Supplementary Note: Sequence Variants of a Minibinder Against an Archaeal NikR Family Regulator

The target is a NikR family transcription regulator from Archaea, possibly one domain of the full protein; the family is known for nickel-responsive control of genes. All structures and outcomes here are computed, not measured: each change in binding reflects how a structure prediction model rates that variant's interface.

Target sequence: MPIVSSSMPERLRDGLDTFADEHGYTGRSEVIREACQSLLEEYQETDYEDRRVLATVTAVFGYDEPEIERRMMDIRHEFEVSVRSNSHNCLEKNAGCVETFVIEAKYNVVLEFIATVRGVDESVSVEYTAVPVNVMNVEAGEPFEKSAE

The site has three kinds of surface. Target residues Leu12, Gly15, Leu16 and Phe19 form a greasy helical face, continued by Cys36, Leu39 and Leu40 and edged by Tyr43. Acidic residues Glu42, Glu49 and Glu112 supply negative charge. A further helix offers Ala115, Thr116, Gly119 and Val120, with Arg71 and Arg118 nearby.

The binder is a 94-residue minibinder. Its N-terminal loop and helix 1 cover the greasy face, and helix 3 runs past the acidic residues. The starting design is the first incumbent, and each mutant is compared with the incumbent of the moment.

Starting design: NNSGGGMFNKPYSKESHILIFEAVWWMLDEMVAENDLSPEVREKFAEYKAEKDELMAKLKASDDKMEQGRLVNRLTRVSAKALVLVLEGIAALQ

1. The p.Leu19Met/Met27Phe/Leu83Ile mutant's engagement with the target likely fades, and the starting design remains the incumbent. On helix 1, Leu19 lies against target Leu12, Gly15 and Leu16; Met19 keeps these and adds Phe19. Met27 leaves Cys36 as Phe27 turns to Ile3 and Ile32. On helix 3, Ile83 retains Leu83's neighbors, Cys36, Leu39 and Leu40. Elsewhere, binder Tyr12 loses its hydrogen bond to Tyr25. The larger Phe27 may disturb its surroundings, but the three mutations are not separated.

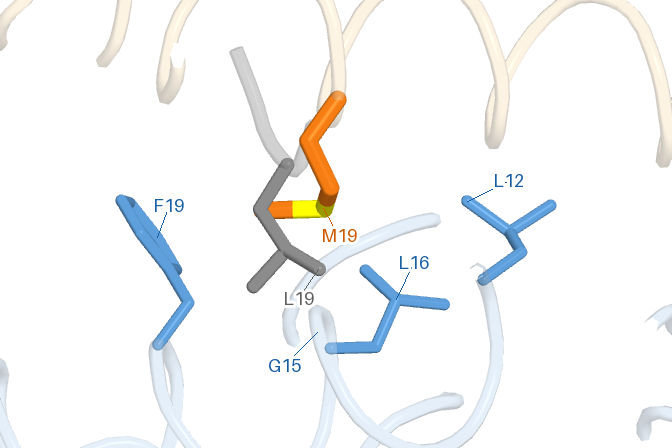
Close-up of p.Leu19Met, with the old side chain in gray, the new one in orange and target residues Leu12, Gly15, Leu16 and Phe19 in blue. These views use one predicted model apiece and draw its polar contacts as dashes; the text follows the consensus of the predictions, so the two can differ.

2. With p.Leu19His/Met66Asp tried next, binding to the target drops, per the model; the incumbent stands. His19 keeps only Gly15 of Leu19's three partners. Met66, on helix 3, rests against target Ile75 and Thr116, whereas Asp66 has only a marginal contact with Gly119. A likely reason is that both mutations put polar groups where hydrophobic side chains had been in contact. Their separate shares are unknown.

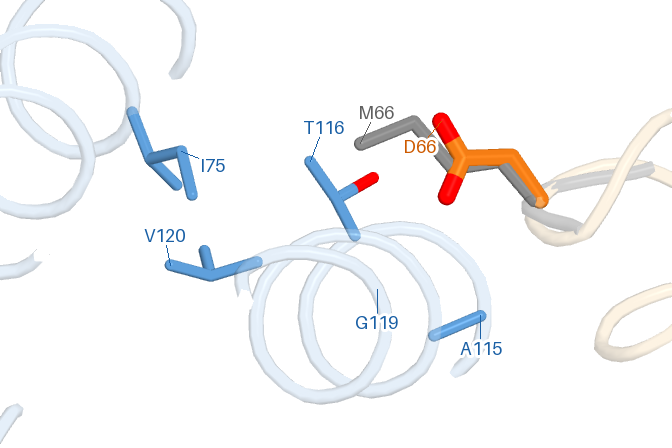
Close-up of p.Met66Asp, with target residues Ile75, Ala115, Thr116, Gly119 and Val120.

3. Upon p.Ser3Met/Leu19Ile, the complex with the target is predicted to form about as readily as before, and the incumbent is retained. Residue 3, in the N-terminal loop, has only a marginal contact with target Glu45 in either form. Ile19 still sits against Gly15 and Leu16 but gives up Leu12, and binder Tyr12 loses its hydrogen bond to Tyr25. Isoleucine is as greasy as leucine, which may be why little changes.

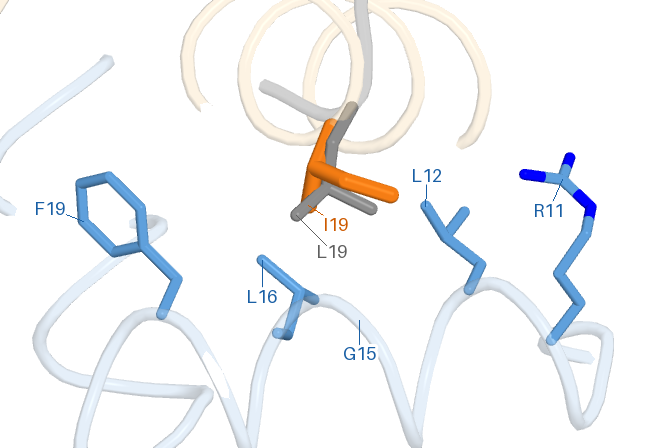
Close-up of p.Leu19Ile, with target residues Arg11, Leu12, Gly15, Leu16 and Phe19.

4. The p.Met7Phe/Glu54Ala/Met66Glu mutant's engagement with the target likely intensifies, and all three mutations carry forward in a new incumbent. In the N-terminal loop, Phe7 keeps Met7's contacts with target Tyr25, Glu34 and Ala35 and its backbone hydrogen bond to Ser38, exchanging Val31 for Phe19. Residue 54, on helix 2, has no steady target contact before or after. Glu66 replaces Met66's contact with Ile75 by a salt bridge with Arg71, and it reaches Thr116, Gly119 and Val120. The new aromatic contact and the opposite-charge pair are both plausible contributors, but neither is isolated.

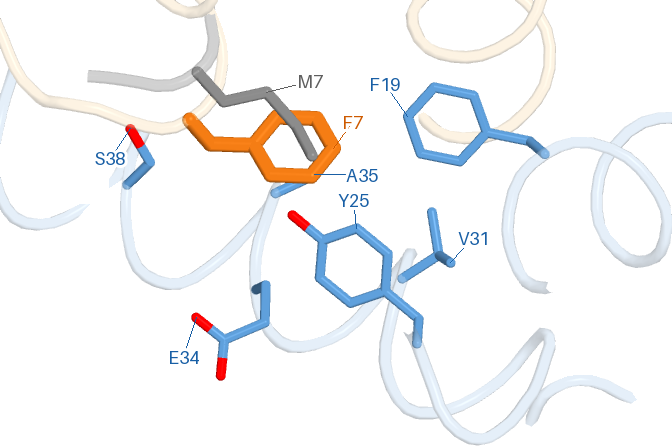
Close-up of p.Met7Phe, with target residues Phe19, Tyr25, Val31, Glu34, Ala35 and Ser38.

5. With p.Ile20Val/Glu66Thr/Val84Tyr tried, binding to the target holds roughly steady, per the model, and the incumbent stays. On helix 1, Val20 still meets target Phe19; on helix 3, Tyr84 still meets Tyr43. Thr66 gives up the salt bridge with Arg71 and keeps only Thr116. Meanwhile, binder Arg70 gains a salt bridge with target Glu78, which may offset part of that loss.

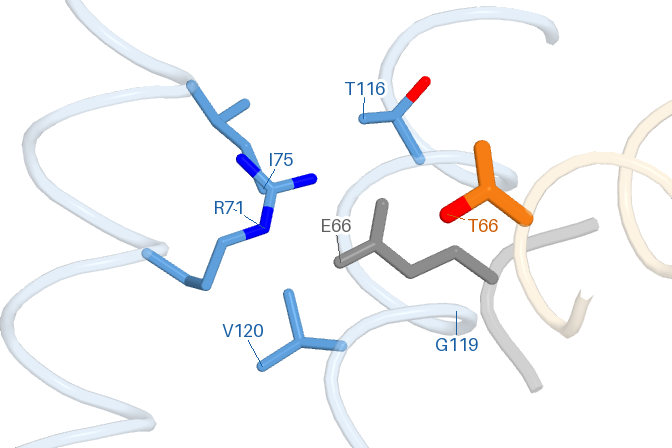
Close-up of p.Glu66Thr, with target residues Arg71, Ile75, Thr116, Gly119 and Val120.

6. Upon p.Gly69Ser, the complex with the target is predicted to form more readily, and the mutant becomes the incumbent. Gly69, on helix 3, has only a slight contact with target Ala115. The Ser69 side chain makes a hydrogen bond to the backbone of Ala115. Because this mutation is made alone, the predicted gain belongs to it, and the added polar contact is a reasonable explanation. Loop residue Asn9 also gains a hydrogen bond to Arg118.

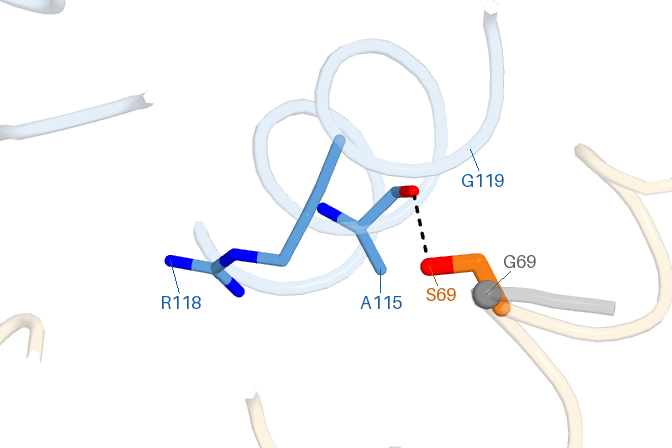
Close-up of p.Gly69Ser, with target residues Ala115, Arg118 and Gly119.

7. The p.Ser16Asp/Leu19Ile/Ser69Ala mutant's engagement with the target likely fades markedly, so the incumbent is kept. On helix 1, Asp16 still lies against target Phe19 and gains a hydrogen bond to His23, but it brings a negative charge close to Glu22 of the target. Ile19 again loses Leu12. Ala69 cannot make the side-chain hydrogen bond that Ser69 makes to Ala115. Charge repulsion and the lost hydrogen bond are both possible causes.

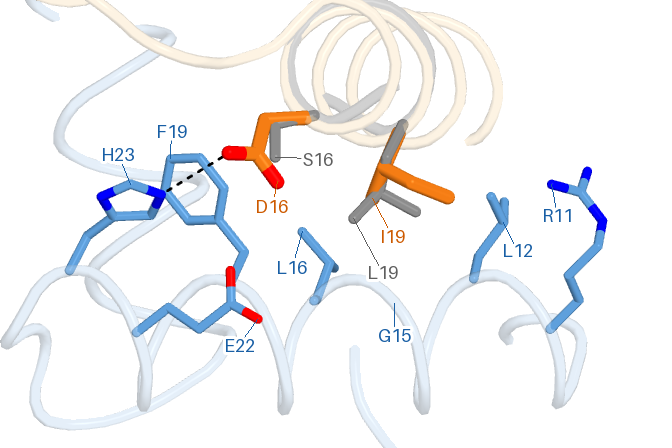
Close-up of p.Leu19Ile and p.Ser16Asp, with target residues Arg11, Leu12, Gly15, Leu16, Phe19, Glu22 and His23.

8. With p.Glu22His/Glu66His tried, binding to the target drops steeply, per the model, and the incumbent remains. Glu22, on helix 1, forms a salt bridge with target Arg11; His22 has only a faint contact with Leu12. Glu66 pairs with Arg71, while His66 touches Val120 alone. Histidine lacks glutamate's negative charge, so losing two opposite-charge pairs probably contributes.

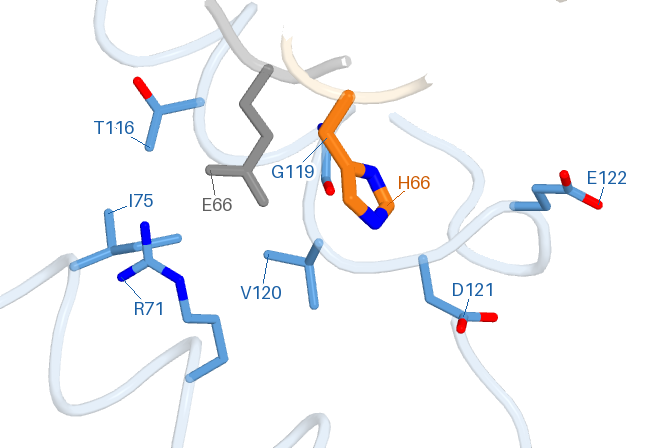
Close-up of p.Glu66His, with target residues Arg71, Ile75, Thr116, Gly119, Val120, Asp121 and Glu122.

9. Upon p.Leu19Ile/Asn73Ser, the complex with the target is predicted to form more readily, and both mutations enter the new incumbent. Ile19 keeps Gly15 and Leu16 without Leu12, as in its earlier appearances. On helix 3, Asn73 has a hydrogen bond to target Glu112 and contact with Ala115; Ser73 keeps only weak contacts with Leu111 and Ala115. Binder Arg70 now lies against Ala115. The contacts do not clearly explain the gain, which cannot be assigned to either mutation.

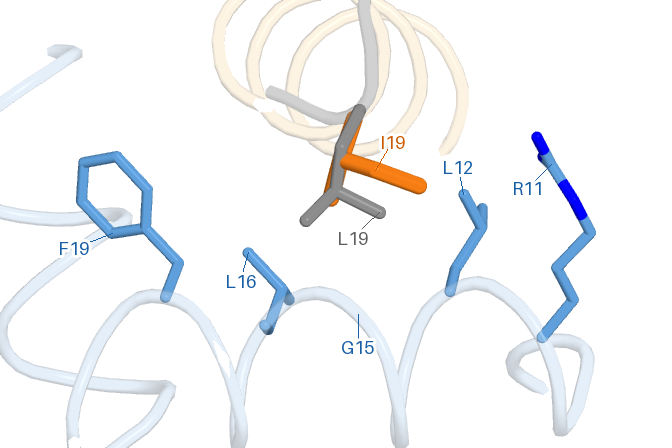
Close-up of p.Leu19Ile, with target residues Arg11, Leu12, Gly15, Leu16 and Phe19.

10. The p.Tyr12Glu/Lys65Glu/Arg77Lys mutant's engagement with the target likely fades greatly, and the incumbent stands. Loop residue Tyr12 touches target Phe19 and His23 and hydrogen-bonds to Tyr25; Glu12 has no steady contact. Lys65, on helix 3, has little contact to lose. Arg77 bridges Glu49 and Glu112, whereas Lys77 meets only Glu42. The binder also shifts in its modelled position. Losing the aromatic ring at residue 12 is one likely factor among several.

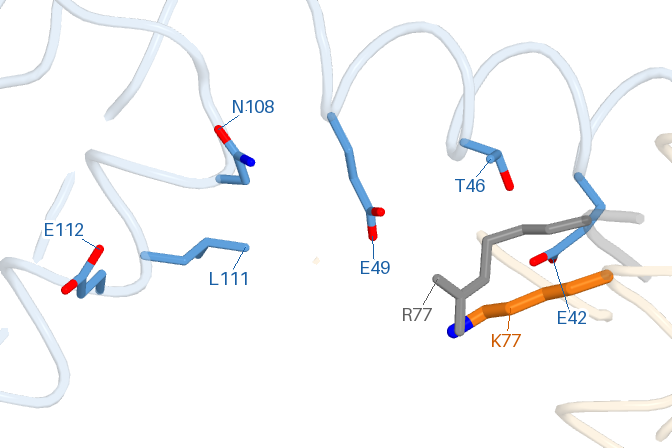
Close-up of p.Arg77Lys, with target residues Glu42, Thr46, Glu49, Asn108, Leu111 and Glu112.

11. With p.Arg70Met/Lys81Glu/Leu83Asn tried, binding to the target drops heavily, per the model, leaving the incumbent in place. All three residues are on helix 3. Met70 loses Arg70's hydrogen bond to target Thr116. Lys81 has a salt bridge with Glu49, but Glu81 places like charge beside it. Asn83 keeps only weak contact with Leu39 and Leu40, where Leu83 also reaches Cys36. Repulsion at residue 81 and a polar group in a greasy patch both fit the result, though their shares are unresolved.

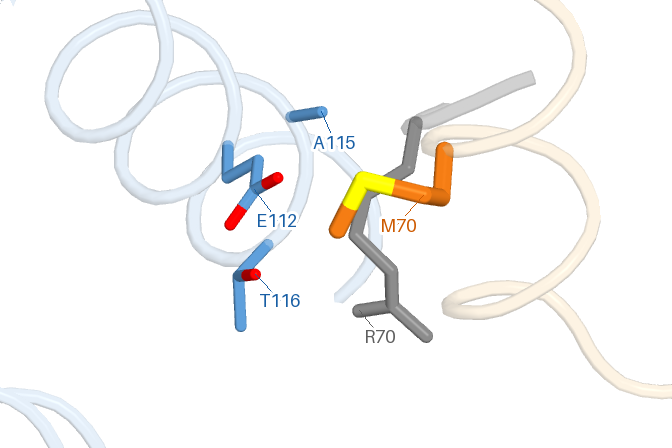
Close-up of p.Arg70Met, with target residues Glu112, Ala115 and Thr116.

12. Upon p.Lys10Glu/Arg74Lys, the complex with the target is predicted to form less readily, and the incumbent is retained. Lys10, in the loop, has a minor contact with target Tyr25 that Glu10 lacks. On helix 3, Arg74 forms a salt bridge with Glu112; Lys74 has no steady contact, and neighboring Arg77 loses its own bridge to Glu112. Weaker charge pairing around Glu112 is the likeliest reason.

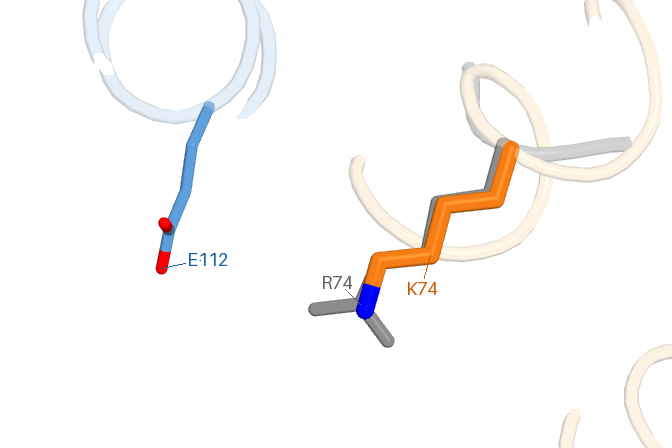
Close-up of p.Arg74Lys, with target residue Glu112.

13. The p.Ile19Val/Met27Ile/Lys81Arg mutant's engagement with the target likely remains about steady, and the incumbent does not change. Val19 keeps Gly15 and Leu16. Ile27 exchanges Met27's contacts with target Met1 and Cys36 for Met8 and Ile32. Arg81 preserves the salt bridge with Glu49 and the contact with Tyr43, adding a hydrogen bond to the backbone of Gln44. Each mutation conserves the character of its side chain, which may account for the small effect.

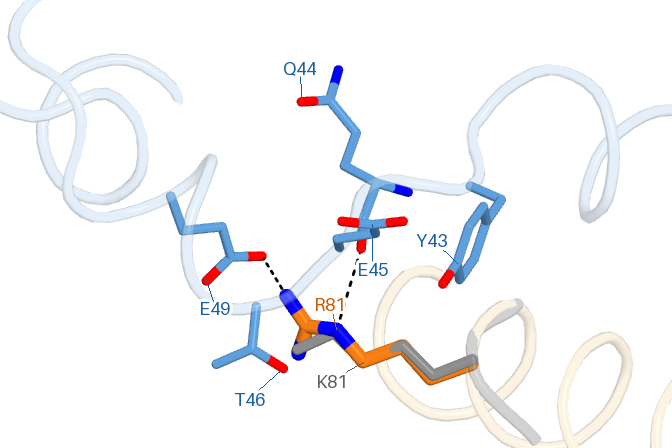
Close-up of p.Lys81Arg, with target residues Tyr43, Gln44, Glu45, Thr46 and Glu49.

14. With p.Lys10Met tried alone, binding to the target holds about level, per the model, and the incumbent stays. Met10 loses the minor contact that Lys10 has with target Tyr25. So little contact exists at this loop position that its removal probably costs little.

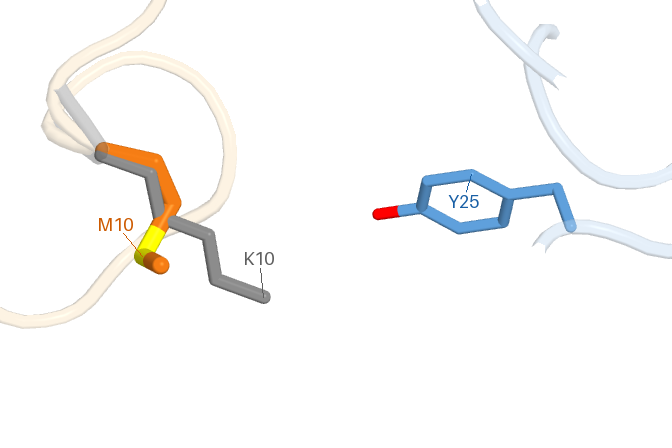
Close-up of p.Lys10Met, with target residue Tyr25.

15. Upon p.Ser3Lys/Glu66Lys, the complex with the target is predicted to form less readily, and the incumbent is unchanged. Residue 3 stays at the margin, moving from target Val126, Glu127 and Tyr128 toward Glu34. Lys66 cannot pair with Arg71 as Glu66 does; it bridges to Glu112 instead, while binder Arg77 loses its bridge to that residue. The reversed charge at residue 66 may therefore disturb an existing pairing.

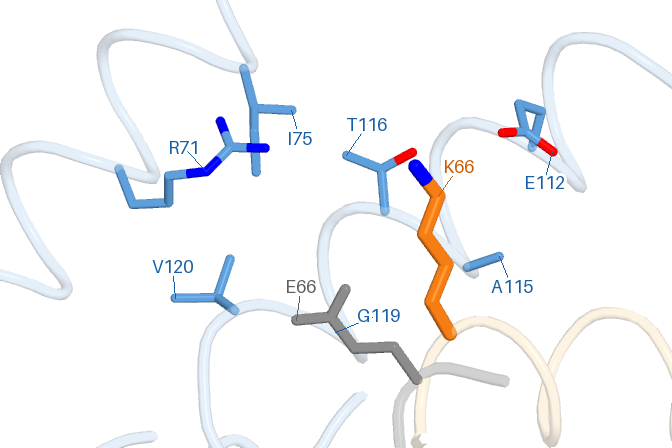
Close-up of p.Glu66Lys, with target residues Arg71, Ile75, Glu112, Ala115, Thr116, Gly119 and Val120.

The overall best design is the incumbent established by mutant 9. Relative to the start it carries p.Met7Phe/Leu19Ile/Glu54Ala/Met66Glu/Gly69Ser/Asn73Ser, and its binding is predicted to be far better.

Final design: NNSGGGFFNKPYSKESHIIIFEAVWWMLDEMVAENDLSPEVREKFAEYKAEKDALMAKLKASDDKEEQSRLVSRLTRVSAKALVLVLEGIAALQ

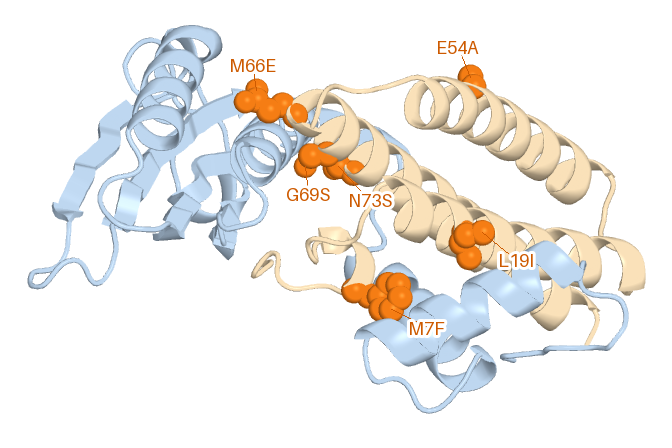
The whole final complex, with the target in pale blue, the binder in pale orange and the side chains that differ from the start as orange spheres.

What this target wants from a binder

The predictions favor a greasy N-terminal half. Aromatic residues suit positions 7 and 12, near target Phe19 and Tyr25, although the evidence at both comes from combined mutations. Position 19 accepts leucine, isoleucine or valine against Gly15 and Leu16; histidine appears in a weaker mutant. Position 83 seems to need an aliphatic side chain facing Cys36, Leu39 and Leu40.

Charge should complement the target. Glutamate at position 22 faces Arg11, and arginines at positions 74 and 77 face Glu112, with Arg77 also reaching Glu49. Lysine or arginine serves at position 81. Lysine looks like a poor substitute for arginine at 74 and perhaps at 77. Position 69 offers the cleanest lesson: a serine there, able to hydrogen-bond to the backbone of Ala115, is predicted to help on its own.

Position 66 needs more caution. Glutamate pairs with Arg71 in the best design, and threonine is tolerated in combination, while aspartate, histidine and lysine all occur in weaker mutants. The predictions advise against negative charge near target Glu22 or Glu49, and against polar groups in the leucine-rich patch. Positions 3 and 10 have little contact and appear to offer little leverage.